Designing a nanobody against a PIN domain-containing protein

The target is a PIN domain-containing protein from the TACK group: MALRAILDTRFYFSYYSPESRKVADWSRELVHKAVRGELPLASSTVTIAELYATMGRRLGIEAVRMRIASMKASNIGLIPVTEDVASLAGRISLRAPSVPLADALIAATARIHSNGVVVTDDEHFGLIEGIKARWMAKV

The starting nanobody, numbered sequentially along its chain, is: QVQLQESGGGLVQPGGSLRLSCAASGSISSITDVGWYRQAPGKQRELVAAIFPGGITSYADSVKGRFTISRDNAKNTVYLQMNSLKPEDTAVYYCTALSGRLGVLYWGQGTQVTVSS

Backbone model:
Amino acid sequence: MALRAILDTRFYFSYYSPESRKVADWSRELVHKAVRGELPLASSTVTIAELYATMGRRLGIEAVRMRIASMKASNIGLIPVTEDVASLAGRISLRAPSVPLADALIAATARIHSNGVVVTDDEHFGLIEGIKARWMAKV
Amino acid sequence: QVQLQESGGGLVQPGGSLRLSCAASGSISSITDVGWYRQAPGKQRELVAAIFPGGITSYADSVKGRFTISRDNAKNTVYLQMNSLKPEDTAVYYCTALSGRLGVLYWGQGTQVTVSS
């Protein structure tokens, strides 16, 4: 599957709670392109864990289930943490020790599956070789 | 606060149809996701159908092709059209609405649907 980008967990916070109308319009259009098959997007299964760990504490498990159902309904793929993803994330962590492990796993997924393209405004991704971060921009 | 009120439940024979309605009132401008859950006696609640941002819809596998979720924004009402009903659809159906901004999932009181000969 030729993916255009990996959506960092960070994207979903803005998609579900947009900071502005511009962010709402941009993120909604990105997801609609995925729904229409015009933009092949995915997230790491790490994002599922992060949604439970962050939104679940505040919103409860049922709300997180709705968010995961939304991802699946939007034609956004879910890429498991395979051995080669985990190995690459480990090497990323050795070279950039200040990057959280979850970000390293997401970055590794992008390097293997989306030519390094990650949709995020998280500055940690700028510390990782081979990552092309996109935010409020064409993907 | 958001209040959700379901209506349209009842007793129906297998193969029949029902249309559930959910009227929303209160501070509804922050609602981004609406949906229907159901819970049969002794079972966990399950998400049946939902409408997400941008009008994207989702259905549980067990109801896909038989149930249709829709909304009328002018009336602040969400509908669940349930066709070809089966005994396993018997449950209390709950309307839900999610505010991502406020971090709150709102629930209606539920409406009973019973599918029985």
């Amino acid at each position: 599957m030729a993916l255009r980008a990996i959506l960092d967990t960070r994207f979903y916070f803005s998609y579900y709670s947009p900071e502005s109308r511009k962010v709402a319009d941009w993120s909604r259009e990105l997801v609609h392109k995925a729904v229409r098959g015009e933009l092949p997007l995915a997230s790491s299964t790490v994002t599922i864990a992060e949604l439970y760990a962050t939104m679940g504490r505040r919103l409860g498990i049922e709300a997180v289930r709705m968010r995961i159902a939304s991802m699946k309904a939007s034609n956004i793929g879910l890429i498991p943490v395979t051995e080669d993803v985990a190995s690459l994330a480990g090497r990323i962590s050795l070279r950039a020790p200040s990057v959280p492990l979850a970000d390293a796993l997401i970055a590794a997924t992008a390097r293997i599956h989306s030519n390094g393209v990650v949709v995020t405004d998280d500055e940690h991704f700028g510390l990782i070789e081979g990552i092309k971060a996109r935010w409020m921009a064409k993907v | 606060q958001v209040q959700l009120q379901e209506s349209g439940g009842g007793l129906v024979q297998p193969g029949g149809s029902l249309r559930l309605s959910c009227a929303a009132s209160g501070s509804i401008s922050s609602i981004t996701d609406v949906g229907w859950y159901r819970q049969a006696p002794g079972k966990q609640r399950e998400l049946v159908a939902a409408i997400f941002p941008g009008g994207i819809t989702s259905y549980a596998d067990s109801v896909k092709g038989r149930f249709t979720i829709s909304r009328d924004n002018a009336k602040n009402t969400v509908y669940l059209q349930m066709n070809s009903l089966k005994p396993e659809d018997t449950a209390v159906y709950y309307c839900t609405a999610l505010s991502g901004r406020l971090g709150v999932l709102y629930w209606g009181q539920g409406t009973q649907v019973t599918v029985s000969s």

All structures and binding effects here are computational predictions that only experiments could confirm.

What happens when the binder takes the mutation G35E in CDR1? The design ranks far lower and is set aside. Gly35 only grazes the target's Met66, and with glutamate there is no reliable pose. A long, charged side chain probably has little room beside this hydrophobic residue.

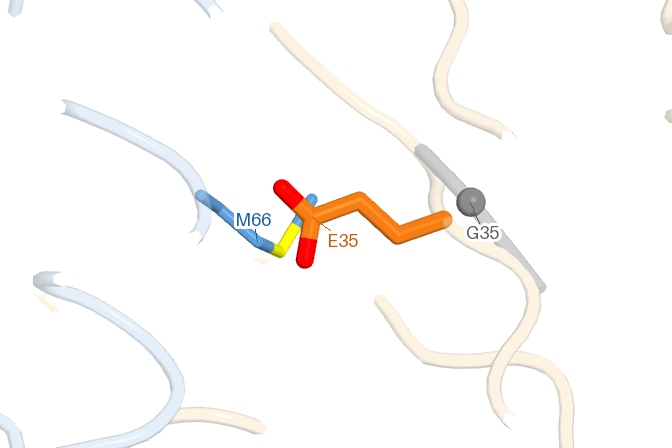
G35E, overlaid on the earlier pose, is shown near target Met66, with the old residue gray, the new one orange and the target's residues blue. Here and below, any dashes link polar atoms that lie close in one sampled model; the description keeps to bonds found in a majority of the models.

How does S58P in CDR2 fare? Predicted affinity decreases, so Ser58 stays. The serine lightly touches target Ala69 and Ala73, while proline rests against Ala73 and Ser74. The pose shifts, and although contacts form elsewhere, binder Tyr37 loses its packing and hydrogen bond with target Glu62, and binder Leu47 leaves Met66. The rigid proline may cost more by displacing these contacts than it gains.

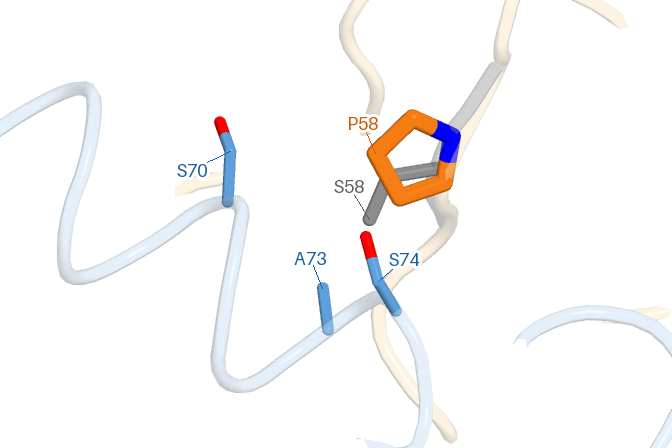
S58P is shown with target Ser70, Ala73 and Ser74, with the old binder overlaid on the new pose.

What does G103W do in CDR3? The design ranks higher and becomes the best design so far. Gly103 hardly reaches target Arg58 and Leu59, whereas tryptophan packs against both, plus Phe13 and Met55. Binder Leu98 also gains contact with Leu59. The broad indole ring likely covers a largely hydrophobic patch that glycine leaves open.

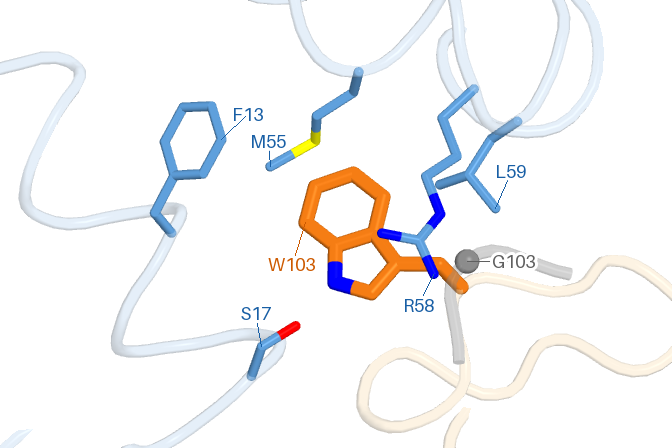
G103W is shown with target Phe13, Ser17, Met55, Arg58 and Leu59.

With Trp103 in place, what follows from F52W in CDR2? Computed binding goes down sharply, and Phe52 is retained. Phenylalanine lies against Met66, Ala69 and Ser70 on a target helix, but the tryptophan variant has no dependable pose. The larger ring may not fit this surface.

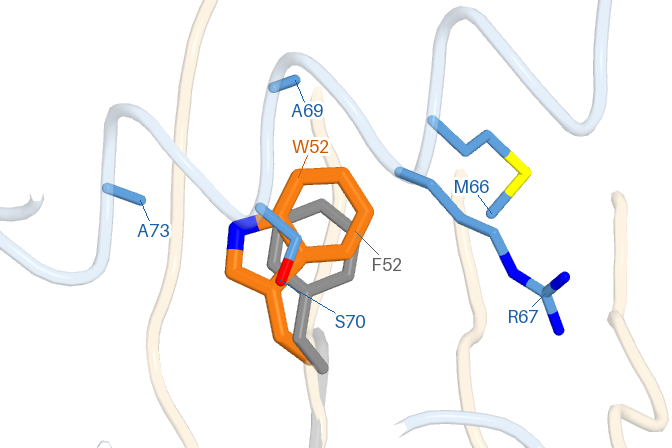
F52W is shown with target Met66, Arg67, Ala69, Ser70 and Ala73.

What is the effect of G100D in CDR3? The ranking is essentially unchanged, and the mutation is not kept. Glycine's backbone hydrogen bond to target Ser17 gives way to aspartate's packing against Tyr16 and a salt bridge with Arg67. Binder Pro53 gains contact with Tyr16, but Leu98 loses target Leu59 and Trp103 loses Phe13. The gains and losses appear to cancel.

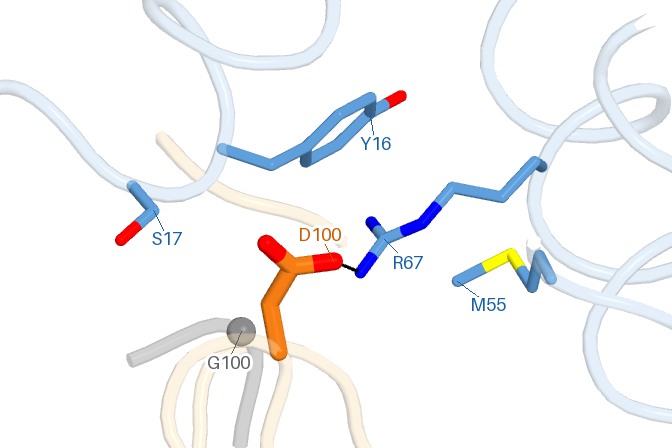
G100D is shown with target Tyr16, Ser17, Met55 and Arg67.

How do A50F and P53G, both in CDR2, perform together? The pair is strongly disfavored by the calculation and is dropped. Phe50 presses against target Met66, which alanine only brushes, while Gly53 keeps proline's faint contact with Tyr15 but not Arg28. Binder Leu98 trades target Ala63 for Met66, and Leu105 loses Glu62. Crowding at position 50 or a looser loop could be responsible, and this round cannot separate them.

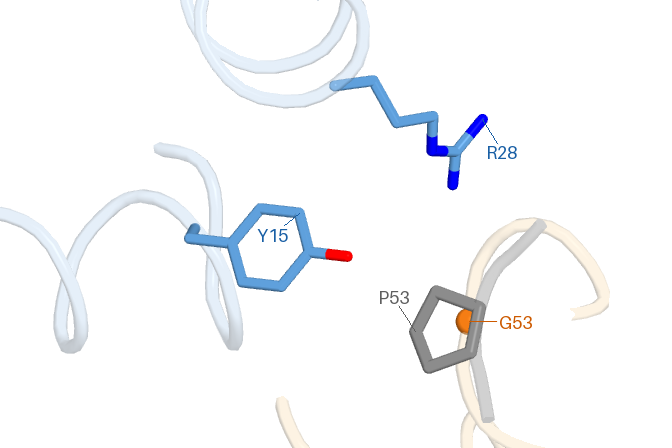
P53G is shown with target Tyr15 and Arg28.

What happens with F52T? Predicted affinity decreases steeply, so Phe52 stays. Threonine gives up the ring's packing against target Met66, Ala69 and Ser70, only skimming Ser70. Binder Ser58 gains Ala69, but Asp33 loses its salt bridge with target Arg67, and Leu98 and Trp103 lose some packing. The small, polar side chain seems unable to support the surrounding interface.

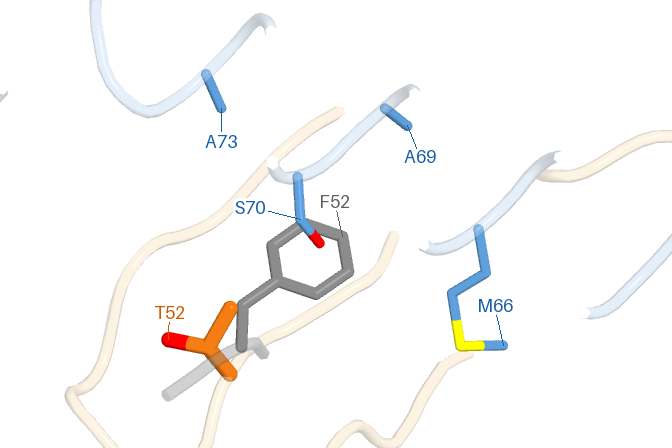
F52T is shown with target Met66, Ala69, Ser70 and Ala73.

And F52M, at the same position? It ranks far below the best design so far and is discarded. The phenylalanine has a defined place on the target helix, while methionine yields no trustworthy pose. A flexible hydrophobic chain apparently cannot stand in for the flat, rigid ring.

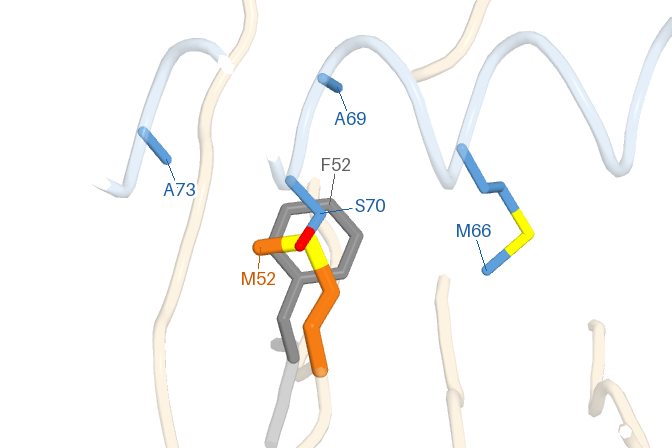
F52M is shown with target Met66, Ala69, Ser70 and Ala73.

What comes of G35S in CDR1? Computed binding goes down a long way, and Gly35 remains. Serine makes fuller contact with target Met66 than glycine does, but binder Leu105 loses its packing against Glu62. Taken with G35E, this suggests that even a small polar side chain crowds the space beside Met66.

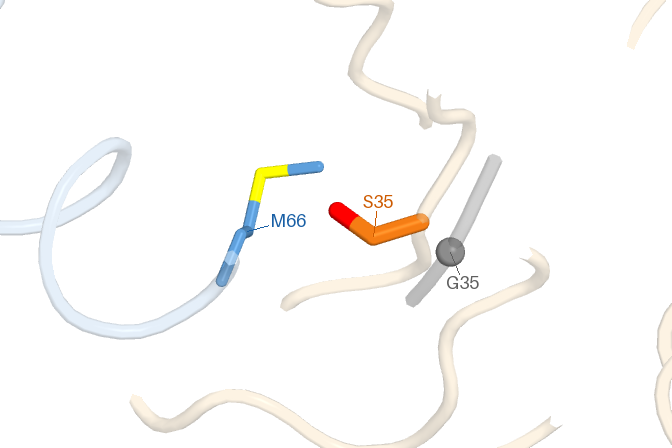
G35S is shown with target Met66.

What does the combination of I56L in CDR2 and R101L in CDR3 do? Predicted affinity increases, and both mutations join the best design so far. Leu56 keeps isoleucine's contacts with target Val35 and Ala73 and adds Ser74. Leu101, like the arginine, only grazes Ser17, and now also brushes Tyr16. Binder Trp103 gains a hydrogen bond to Ser17. Better packing or the removal of a positive charge near the target's arginines might help, but neither mutation can be credited alone.

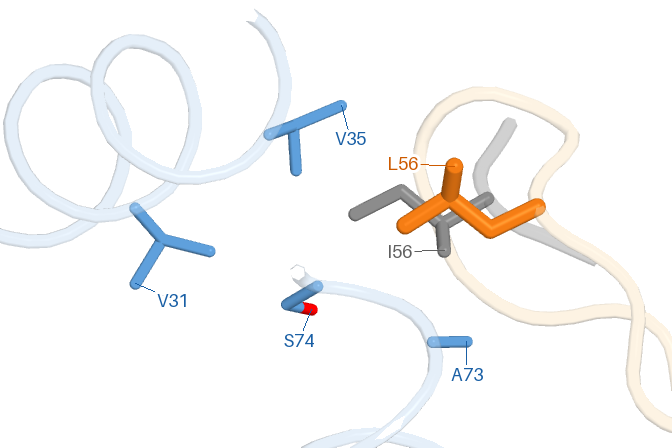
I56L is shown with target Val31, Val35, Ala73 and Ser74.

How does this design respond to L105Y in CDR3? The calculation strongly disfavors it, so Leu105 is kept. Tyrosine retains leucine's packing against target Glu62 and Ala63 and adds Met66. However, the salt bridge from binder Arg45 to Glu62 disappears, as does the hydrogen bond from Trp103 to Ser17. In this design, the larger ring may disturb its neighbors.

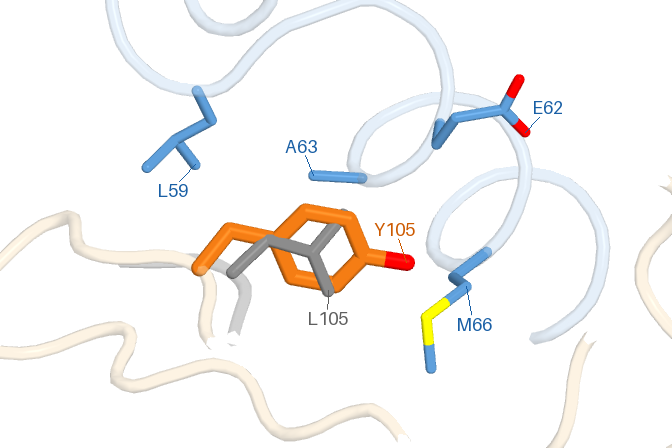
L105Y is shown with target Leu59, Glu62, Ala63 and Met66.

What results from T96R at the base of CDR3? The variant ranks much lower and is not carried forward. Thr96 just reaches target Met66, and with arginine the model finds no convincing pose. Bulk and charge are probably hard to accommodate so close to the methionine.

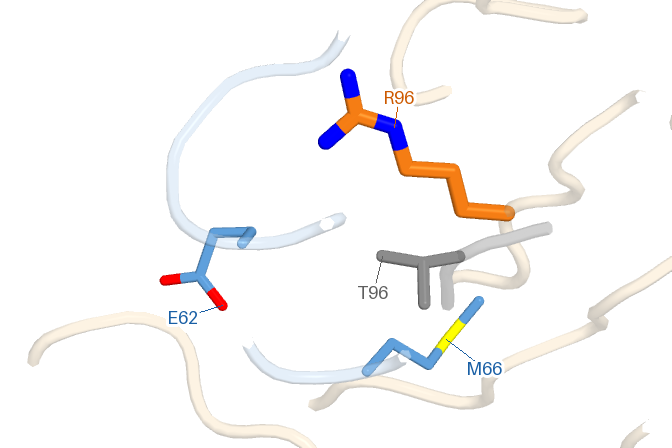
T96R is shown with target Glu62 and Met66.

How does F52L compare with the best design so far? Computed binding goes down heavily, leaving Phe52 in place. Here the ring spans target Met66, Ala69, Ser70 and Ala73, whereas leucine gives no reliable pose. Together with the tryptophan, threonine and methionine results, this points to a need for phenylalanine's particular size and shape.

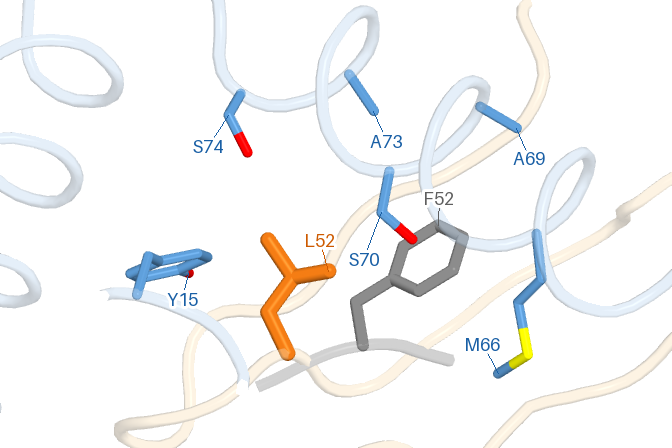
F52L is shown with target Tyr15, Met66, Ala69, Ser70, Ala73 and Ser74.

What about G54L in CDR2? It is favored by the calculation and enters the best design so far. Gly54 has no lasting target contact at this stage, while leucine packs against His32. Covering part of the histidine ring with a nonpolar side chain plausibly extends the interface.

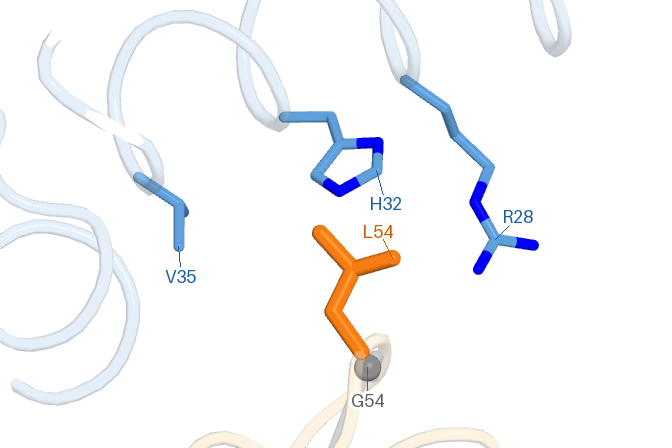
G54L is shown with target Arg28, His32 and Val35.

What does L105Y do now that Leu54 is present? Predicted affinity holds about steady, and Leu105 stays. Tyrosine again adds target Met66 to the Glu62 and Ala63 contacts, but this time binder Tyr37 loses Met66, so one contact may simply replace another. The contacts do not explain why the earlier penalty disappears with a change in another loop.

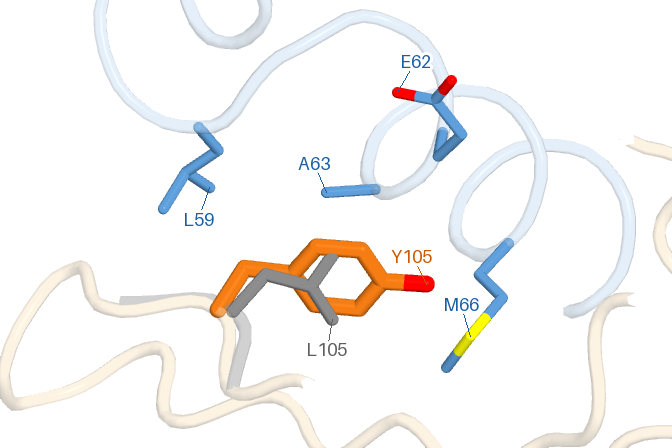
L105Y is shown in the Leu54 design with target Leu59, Glu62, Ala63 and Met66.

How do P53M and L56I in CDR2 fare as a pair? They rank about level with the best design so far, and neither is adopted. Met53 packs against target Tyr15 and Tyr16, where proline has no persistent contact, and Ile56 matches leucine's contacts with Val35, Ala73 and Ser74. Binder Phe52 trades Ala73 for Met66, and Leu54 gains target Val31. Position 56 may accept either isomer, although opposing effects of the two mutations cannot be excluded.

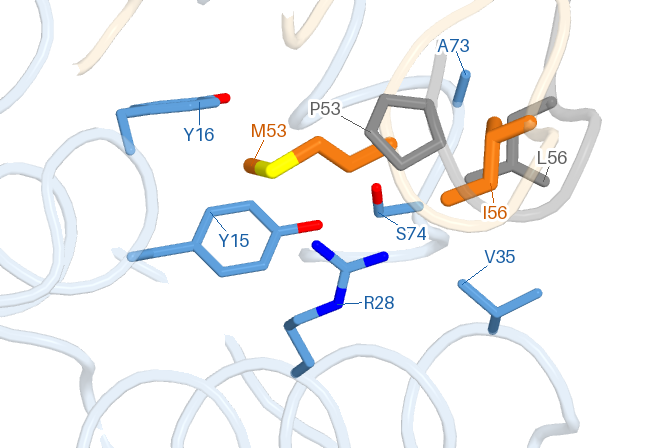
L56I and P53M are shown with target Tyr15, Tyr16, Arg28, Val35, Ala73 and Ser74.

What is the outcome of S58G? Computed binding hardly moves, so Ser58 is retained. Glycine loses serine's faint touch on target Ala69, while binder Phe52 gains Met66 and Leu54 gains Val31. The serine side chain seems to contribute little, which suggests that the earlier proline penalty comes from proline's own shape or rigidity.

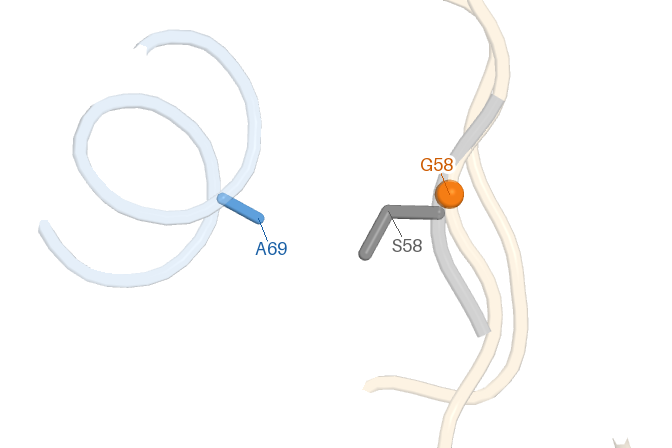
S58G is shown with target Ala69.

The best design overall carries G54L, I56L, R101L and G103W, ranks far higher than the start, and has a confidently predicted interface: QVQLQESGGGLVQPGGSLRLSCAASGSISSITDVGWYRQAPGKQRELVAAIFPLGLTSYADSVKGRFTISRDNAKNTVYLQMNSLKPEDTAVYYCTALSGLLWVLYWGQGTQVTVSS

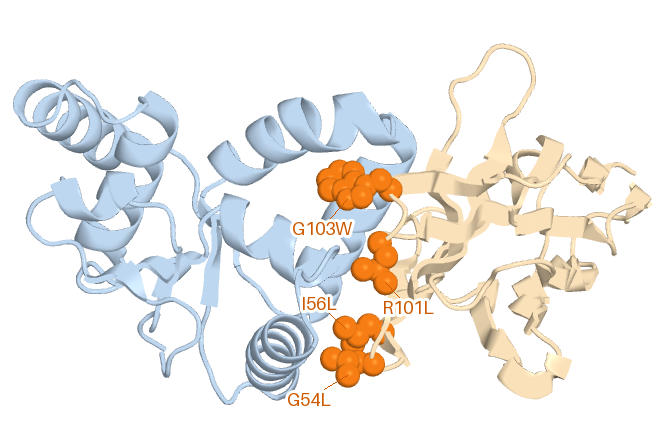
The whole final complex is shown with the target pale blue, the binder pale orange and the side chains that differ from the start as orange spheres.

What, then, does this target want from a binder? The predictions favor a close fit along the target helix from Glu62 to Ser74. Binder Phe52 lies against it, and every replacement tried is strongly disfavored. Binder Tyr37, Leu47, Leu98, Leu105 and Trp107 add aromatic and aliphatic packing. Binder Asp33 and Arg45 pair with target Arg67 and Glu62, though neither is tested by mutation.

Around this core, the predictions favor a large aromatic side chain at binder position 103, against target Phe13, Met55, Arg58 and Leu59, and leucine at 54, against His32. Binder position 56 suits a branched hydrophobic residue facing Val35 and Ala73, and Leu101 is supported only in combination with Leu56.

Near target Met66, the calculations favor keeping binder Gly35 and Thr96 and avoiding added bulk or charge at those positions. They also argue against proline at 58 and the A50F and P53G pair, and show no benefit from tyrosine at 105 or aspartate at 100. A new contact is most promising when it leaves the existing ones intact.